Our target is a bacterial addiction module antidote protein of the HigA family.

The target sequence: MAPVSHPGRLLKRELAARKLSANRLALDIGVPSGRITDILNGRRSITADTAVRLGRYFGNAPQFWLDLQSQYDIAVIERDKGAEIDRQVRPADAA

The starting minibinder: MSEEELEEEESKYLQAMMKIYGIVYRSKDPELRGRMRKFLKLSKIMYRGLIVDNSPENRELLRLQYEKAKELLEEYRRRKQ

Structure prediction before any mutation:
């Protein structure tokens, strides 16, 4: 099974397509460059603050980035802890 | 299919989704926005499935969803004219 795709991979491709460096993006949206590089390398989540800034910069909906991050986070938990959570959690309607 | 080819297909799909999210966010056409919202809901379920299980079946679903996204975007462009 292929690795789960972090949202930073899409952002990396967007930067490459625009010939835009991580440092230039960080400058243009007013954040520390480490935040961008950590996101691009899968070490940091896209927060609401970052999503709004990216949306203003690229002209798209902040909700796109947040939904992508949420889907990734859920997928990782399901992969890594899903079976354990199934054993620990009793569904509300199971009784 | 190579890892680079798969990344390209995924990227094209996500770029189309990004555009549709933007249209839903800004559009004043309730009929088209409603259809796009329904598409986004179903497409998110499919995409999460692909993230968990990168099978040939799930990759084909991604391609089909990408084709549907392109149809919706084309319809938006026509209505905007």

Every structure and binding outcome here is a computational prediction, and none has been measured.

We begin with p.Lys44Glu and p.Val52Phe, both in the binder's second helix. Lys44 forms a salt bridge with target Asp67 and contacts target Gln71, while Val52 rests against target Ala75. Predicted binding is weaker, and the starting design remains the parent sequence. The variant cannot be placed reliably, but a glutamate facing an aspartate is a plausible liability.

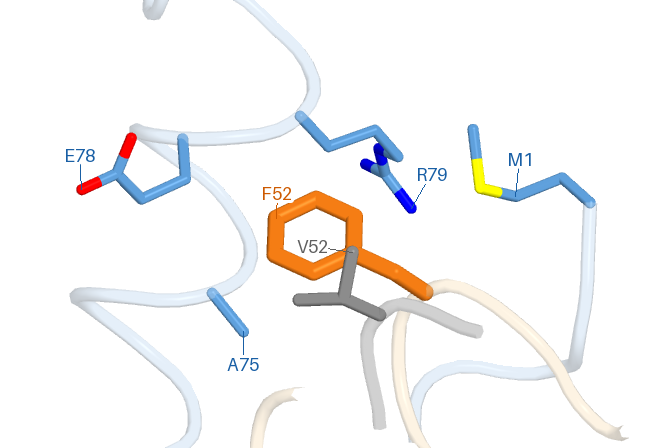
Here is p.Val52Phe near target Ala75, Glu78 and Arg79, with the old side chain gray, the new one orange and target residues blue. Here and below, any dashes link polar atoms that lie close in one sampled model; the description keeps to bonds found in a majority of the models.

Round two moves to the first helix with p.Glu7Arg and p.Met17Pro. Glu7 pairs with target Arg9 and Arg13, and Met17 just brushes target Phe64. The calculation disfavors the pair, so we drop it. The binding geometry is uncertain, though arginine could repel the target's arginines, and proline tends to disrupt a helix.

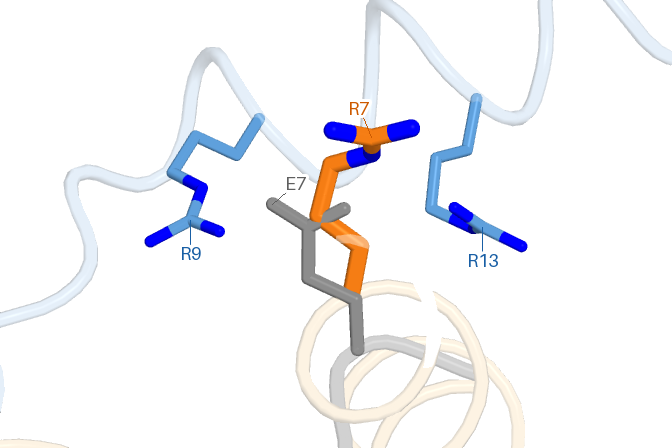
We see p.Glu7Arg, overlaid on the parent's pose, beside target Arg9 and Arg13.

Next come p.Tyr21Val and p.Val52Asn. Tyr21, in the first helix, lies against target Gln63, Phe64 and Asp67 and hydrogen-bonds to that aspartate. Val52 still meets target Ala75. This is a poorer predicted binder, and the parent sequence stays. We have no dependable pose, but valine lacks tyrosine's reach and hydroxyl, and asparagine may suit a nonpolar contact poorly.

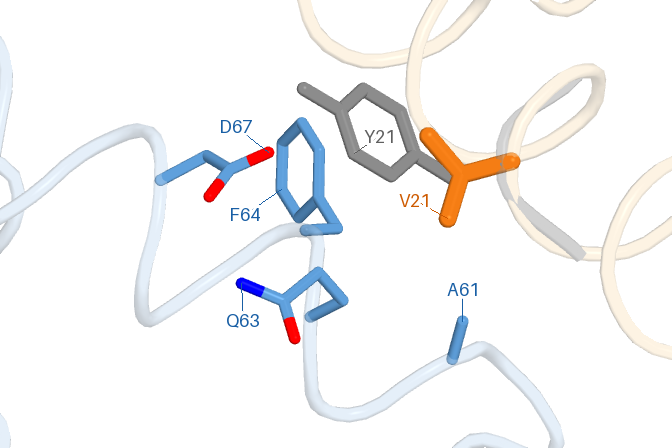
This overlay on the parent's pose shows p.Tyr21Val with target Gln63, Phe64 and Asp67.

Round four combines p.Tyr21Val, at that same site, with p.Tyr47Gln in the second helix, where the tyrosine grazes target Ser5, Leu68 and Gln71. The variant scores below the parent sequence and is set aside. Again its placement is unresolved. The shared substitution casts suspicion on losing Tyr21, although neither round isolates it.

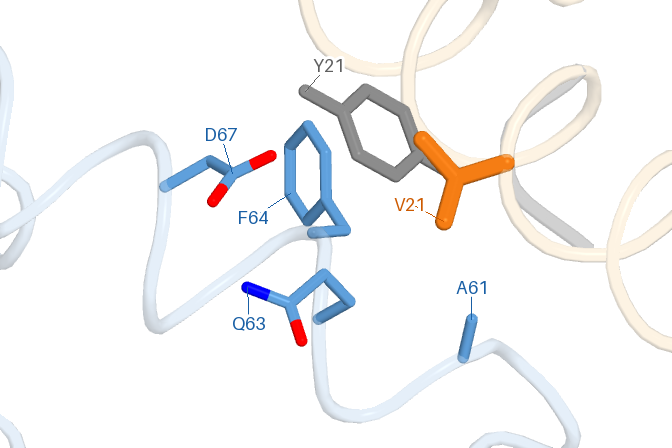
Again laid over the parent's pose, p.Tyr21Val appears among target Ala61, Gln63, Phe64 and Asp67.

Now consider p.Arg26Phe and p.Ile51Leu. Arg26, in the first helix, has no consistent partner on the target. Ile51, in the second, contacts target Val4 and Ala75. Predicted binding is stronger, and both substitutions enter the parent sequence. Phe26 settles against target Asn60, and Leu51 against target Gln71 and Ala75. Binder Leu14 also gains target Leu68, while binder Ser11 loses its hydrogen bond to target Arg13. Added packing probably explains the gain, though we cannot divide the credit.

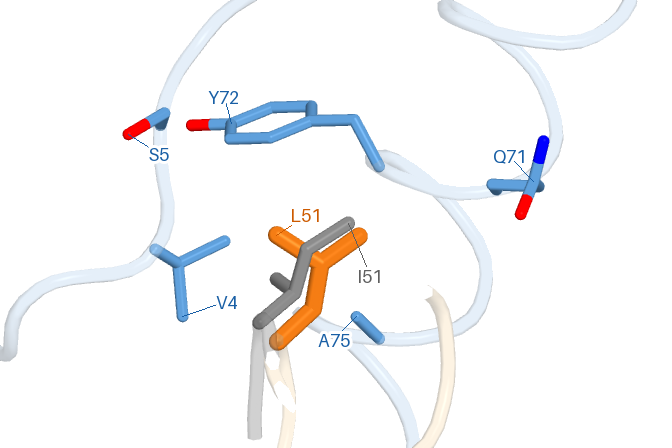
The view shows p.Ile51Leu among target Val4, Gln71 and Ala75.

In round six we have p.Ser11Thr and p.Asn54Ile. Ser11, in the first helix, leans on target Arg13, and Asn54, in the loop after the second helix, makes no lasting contact. The calculation favors this pair, and both are carried forward. Thr11 keeps the contact with Arg13, Ile54 reaches target Ala2, and binder Glu7 now lies against target Arg9. The extra nonpolar surface at either substituted position could be helping.

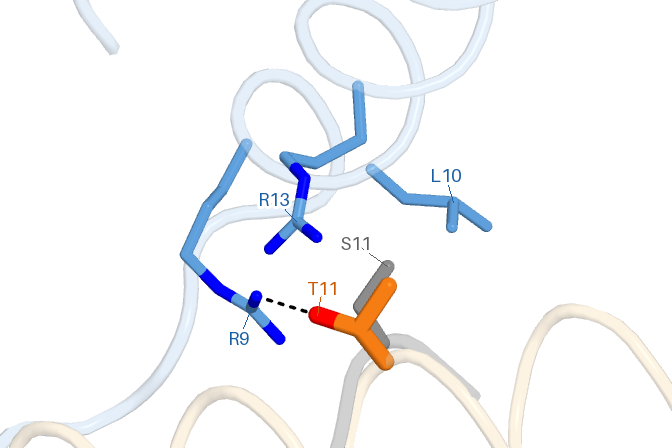
Target Arg9, Leu10 and Arg13 are drawn around p.Ser11Thr.

Round seven brings p.Phe26Tyr and p.Leu51Ile. In the current model, Phe26 covers target Gly59 and Asn60, and Leu51 touches target Val4, Gln71 and Ala75. The result is a poorer predicted binder, so phenylalanine and leucine stay. Tyr26 only skims Asn60, Ile51 loses Gln71, and a salt bridge from binder Glu8 to target Arg13 disappears. Even these conservative changes seem to loosen the fit.

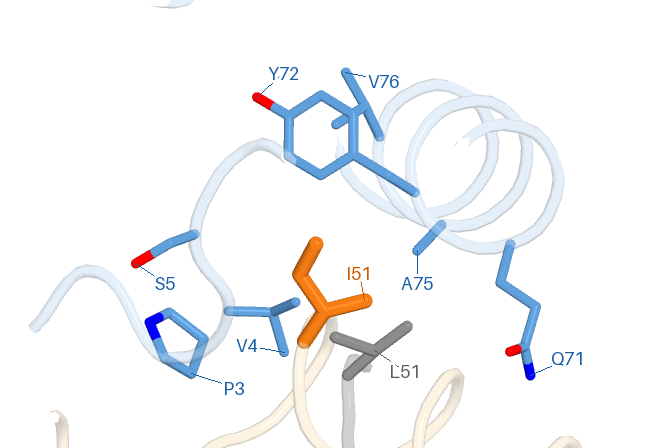
Here p.Leu51Ile sits near target Val4, Gln71 and Ala75.

We turn to p.Gly22Asp, on its own. Gly22, in the first helix, makes only glancing contact with target Ala61. This variant scores above the parent sequence and replaces it. Asp22 nestles against target Asn60 and hydrogen-bonds both to that residue and to the backbone of Ala61. Here the credit belongs to one substitution, most likely because the carboxylate accepts hydrogen bonds from a loop that glycine has no side chain to reach.

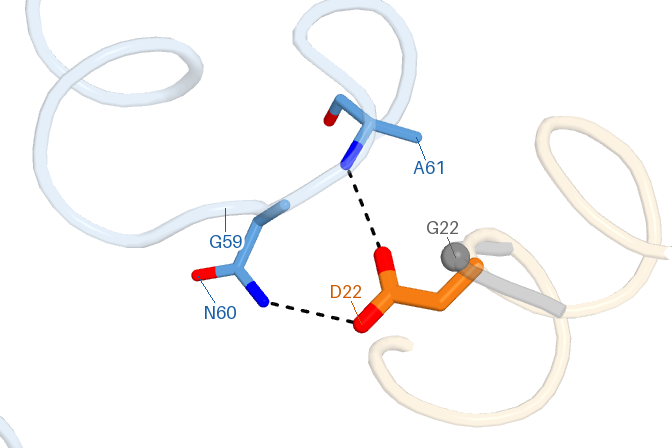
This is p.Gly22Asp beside target Gly59, Asn60 and Ala61.

Round nine pairs p.Tyr21Ile with p.Phe26Lys. Tyr21 engages target Gln63, Phe64 and Asp67, and Phe26 lies over target Gly59 and Asn60. Predicted binding is much weaker, and neither substitution is kept. The model offers no trustworthy arrangement, but removing both aromatic rings presumably strips much of the packing from this part of the helix.

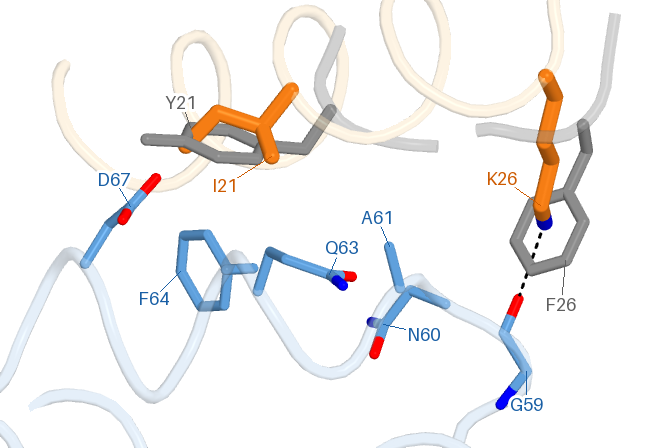
Both p.Tyr21Ile and p.Phe26Lys are shown, with target Gly59, Asn60, Gln63, Phe64 and Asp67.

Then we have p.Met18Gln, p.Leu51Val and p.Asp53Glu. Met18, in the first helix, contacts target Glu14 and Phe64, Leu51 contacts target Gln71 and Ala75, and the loop residue Asp53 has no regular partner. The calculation strongly disfavors the trio, leaving the parent sequence unchanged. Gln18 retains only Phe64, Val51 trades Gln71 for target Val4, and Glu53 stays unengaged. Binder Arg48 picks up target Ile74, but binder Glu10 loses a salt bridge to target Arg9. A more polar residue at 18 and a shorter one at 51 may both weaken packing.

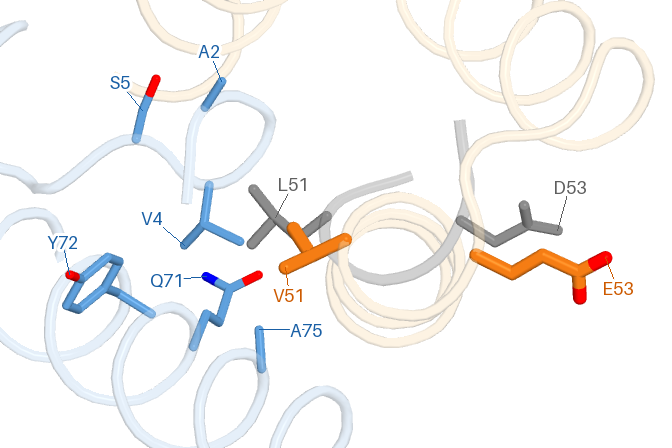
We see p.Leu51Val and p.Asp53Glu with target Val4, Gln71 and Ala75.

Round eleven takes p.Gln15Asn, p.Tyr25Phe and p.Leu51Phe. In the first helix, Gln15 hydrogen-bonds to target Glu14 and Tyr25 rests on target Ala61, while Leu51 again meets target Gln71 and Ala75. This design scores far below the parent sequence and is discarded. The shorter Asn15 loses the hydrogen bond, Phe25 adds target Gln63, and Phe51 exchanges Gln71 for target Val4. Binder Glu7, Glu8 and Val52 also lose contacts, suggesting a wider shift. Notice that isoleucine, valine and phenylalanine at 51 all miss Gln71, so shape seems to matter beyond hydrophobicity.

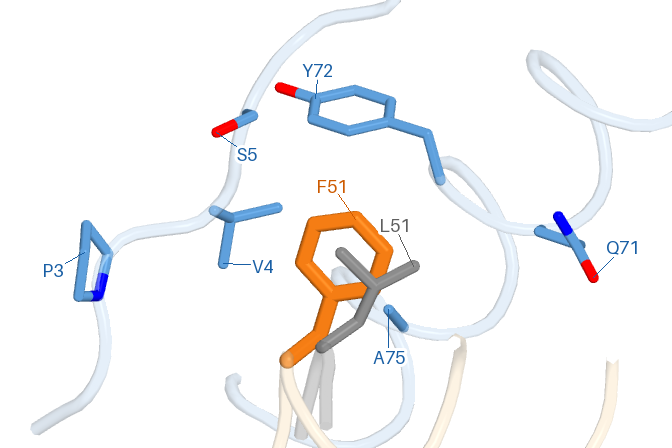
Target Val4, Gln71, Tyr72 and Ala75 surround p.Leu51Phe in this view.

Next are p.Tyr25His, p.Ile54Pro and p.Lys70Leu. Tyr25 contacts target Ala61, Ile54 now touches target Pro3, and Lys70, in the third helix, has no stable target contact. We get a much better predicted binder, which becomes the parent sequence. His25 keeps Ala61, Pro54 just grazes target Arg79, and Leu70 remains unengaged, so these contacts hardly explain the gain. Elsewhere, binder Arg48 gains a hydrogen bond to target Gln71, and binder Lys44 shifts its packing from Gln71 to target Asp67 while its backbone bonds to Gln71. Perhaps proline stiffens the loop and helps seat the second helix, but no substitution is tested alone.

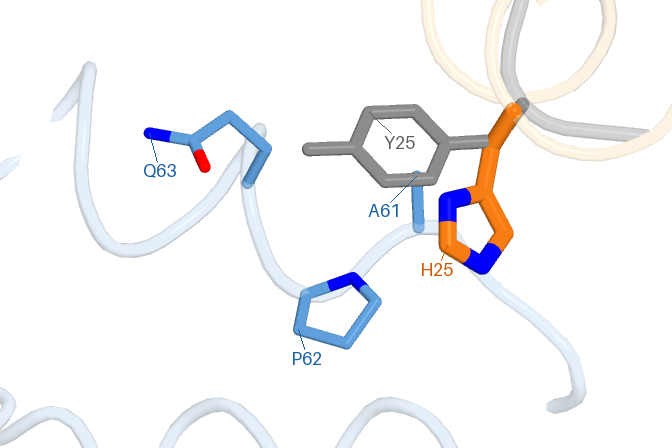
This close-up shows p.Tyr25His beside target Ala61, Pro62 and Gln63.

Round thirteen introduces p.Glu8Asp and p.Glu10Gln in the first helix. Glu8 forms a salt bridge with target Arg13, and Glu10 hydrogen-bonds to target Ser5. Predicted binding is weaker, so both glutamates remain. Asp8 preserves the bridge, but Gln10 loses the hydrogen bond. Binder Thr11 and Lys44 gain contacts, while binder Tyr47 leaves target Gln71 and binder Leu51 loses a backbone bond to target Arg79. Neutral glutamine may be a poorer acceptor for the serine hydroxyl.

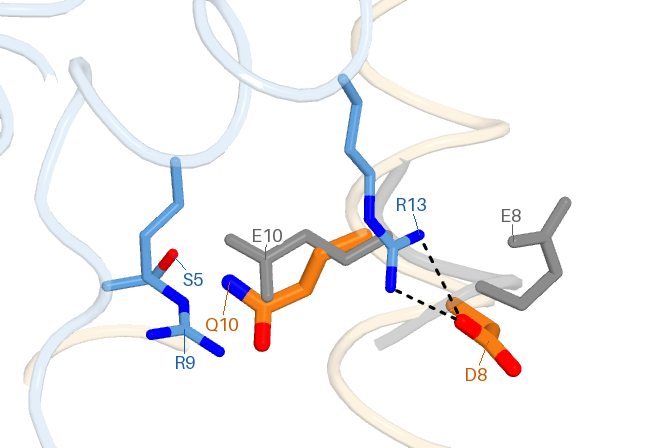
Here are p.Glu10Gln and p.Glu8Asp with target Ser5, Arg9 and Arg13.

Now take p.Tyr21Phe and p.Arg48Asn. Tyr21 holds target Gln63, Phe64 and Asp67, and Arg48, in the second helix, hydrogen-bonds to target Gln71 and lies along target Ile74. The pair is heavily disfavored by the calculation and goes no further. Phe21 keeps Gln63 and Phe64 and adds target Ala61, but loses Asp67. Asn48 keeps Gln71 but loses Ile74. Binder Phe26 and Tyr47 shed contacts too. Tyrosine's hydroxyl and arginine's length may each matter.

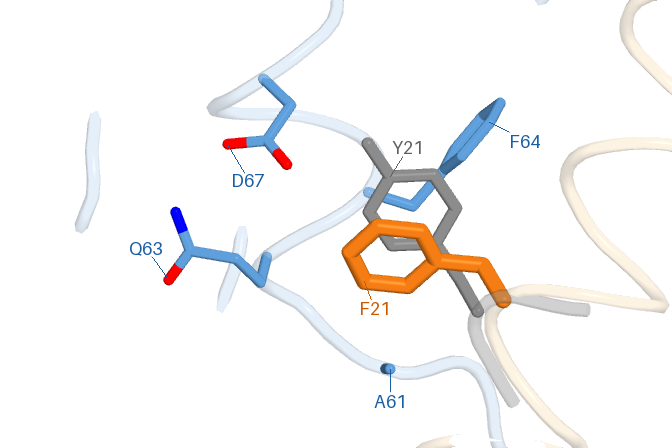
We see p.Tyr21Phe among target Ala61, Gln63, Phe64 and Asp67.

Round fifteen is p.Ser55Thr, at a loop position with no persistent target contact. Predicted binding is essentially unchanged, and we retain serine. Thr55 finds no partner either, which probably explains why the extra methyl group makes little difference.

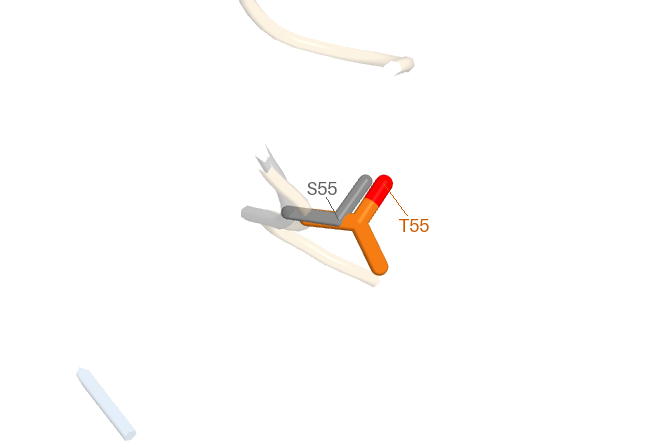
This shows p.Ser55Thr, with no target residue close enough to draw.

Round sixteen combines p.Glu8Val and p.Lys44Asp. Glu8 pairs with target Arg13, while Lys44 pairs with target Asp67 and bonds through its backbone to target Gln71. The variant is a far poorer predicted binder, and the parent sequence stands. Val8 disengages, although binder Glu7 picks up Arg13. Asp44 still contacts Gln71 but puts a negative charge beside Asp67, and binder Leu51 loses its bond to target Arg79. Lost attraction and new repulsion probably both contribute.

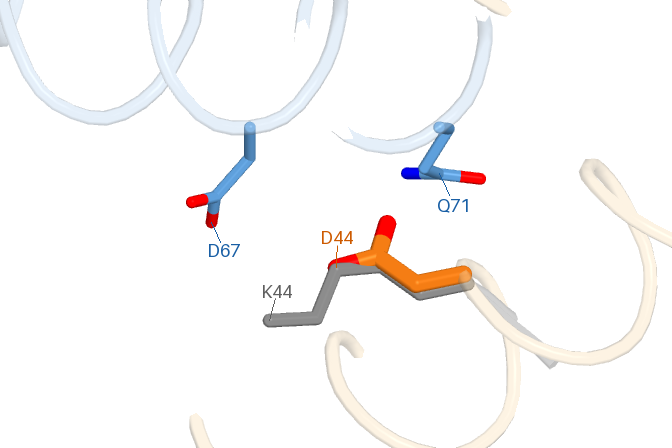
Target Asp67 and Gln71 are drawn beside p.Lys44Asp.

The best design overall is therefore the one from round twelve. It carries p.Ser11Thr, p.Gly22Asp, p.Tyr25His, p.Arg26Phe, p.Ile51Leu, p.Asn54Pro and p.Lys70Leu, and its predicted binding is much stronger than at the start, with a confidently modelled interface.

Its sequence is: MSEEELEEEETKYLQAMMKIYDIVHFSKDPELRGRMRKFLKLSKIMYRGLLVDPSPENRELLRLQYEKALELLEEYRRRKQ

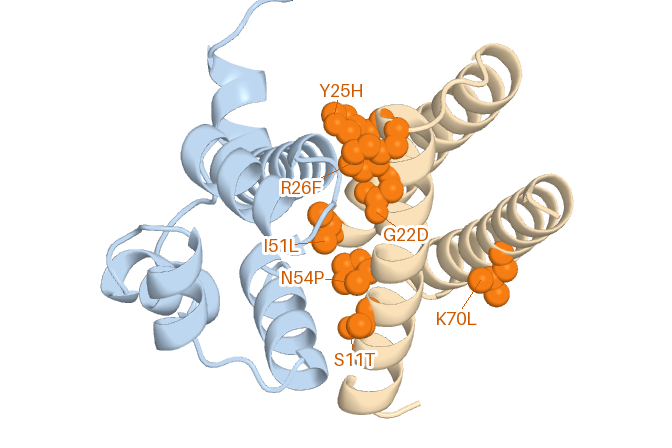
The whole final complex shows the target in pale blue, the binder in pale orange and the side chains that differ from the start as orange spheres.

So what does this target want? Remembering that most substitutions come in groups, the predictions favor a first helix that opens with glutamates at 7, 8 and 10, facing target Arg9, Arg13 and Ser5. Nonpolar Leu14 and Met18 then cover target Leu10, Leu68 and Phe64, and Gln15 reaches target Glu14. Position 21 appears to need tyrosine, with a ring for packing and a hydroxyl for target Asp67. The target loop from Gly59 to Ala61 suits aspartate at 22, our one isolated gain, alongside histidine at 25 and phenylalanine at 26.

On the second helix, the predictions favor a positive Lys44 opposite target Asp67, Tyr47 and a long Arg48 around target Gln71, and leucine at 51 with valine at 52 against target Ala75. Pro54 and Leu70 accompany the large gain, though their roles are unclear. The calculations argue against like charges facing the target's Asp67 or its arginines, proline within the first helix, and shortening the side chains that reach these partners.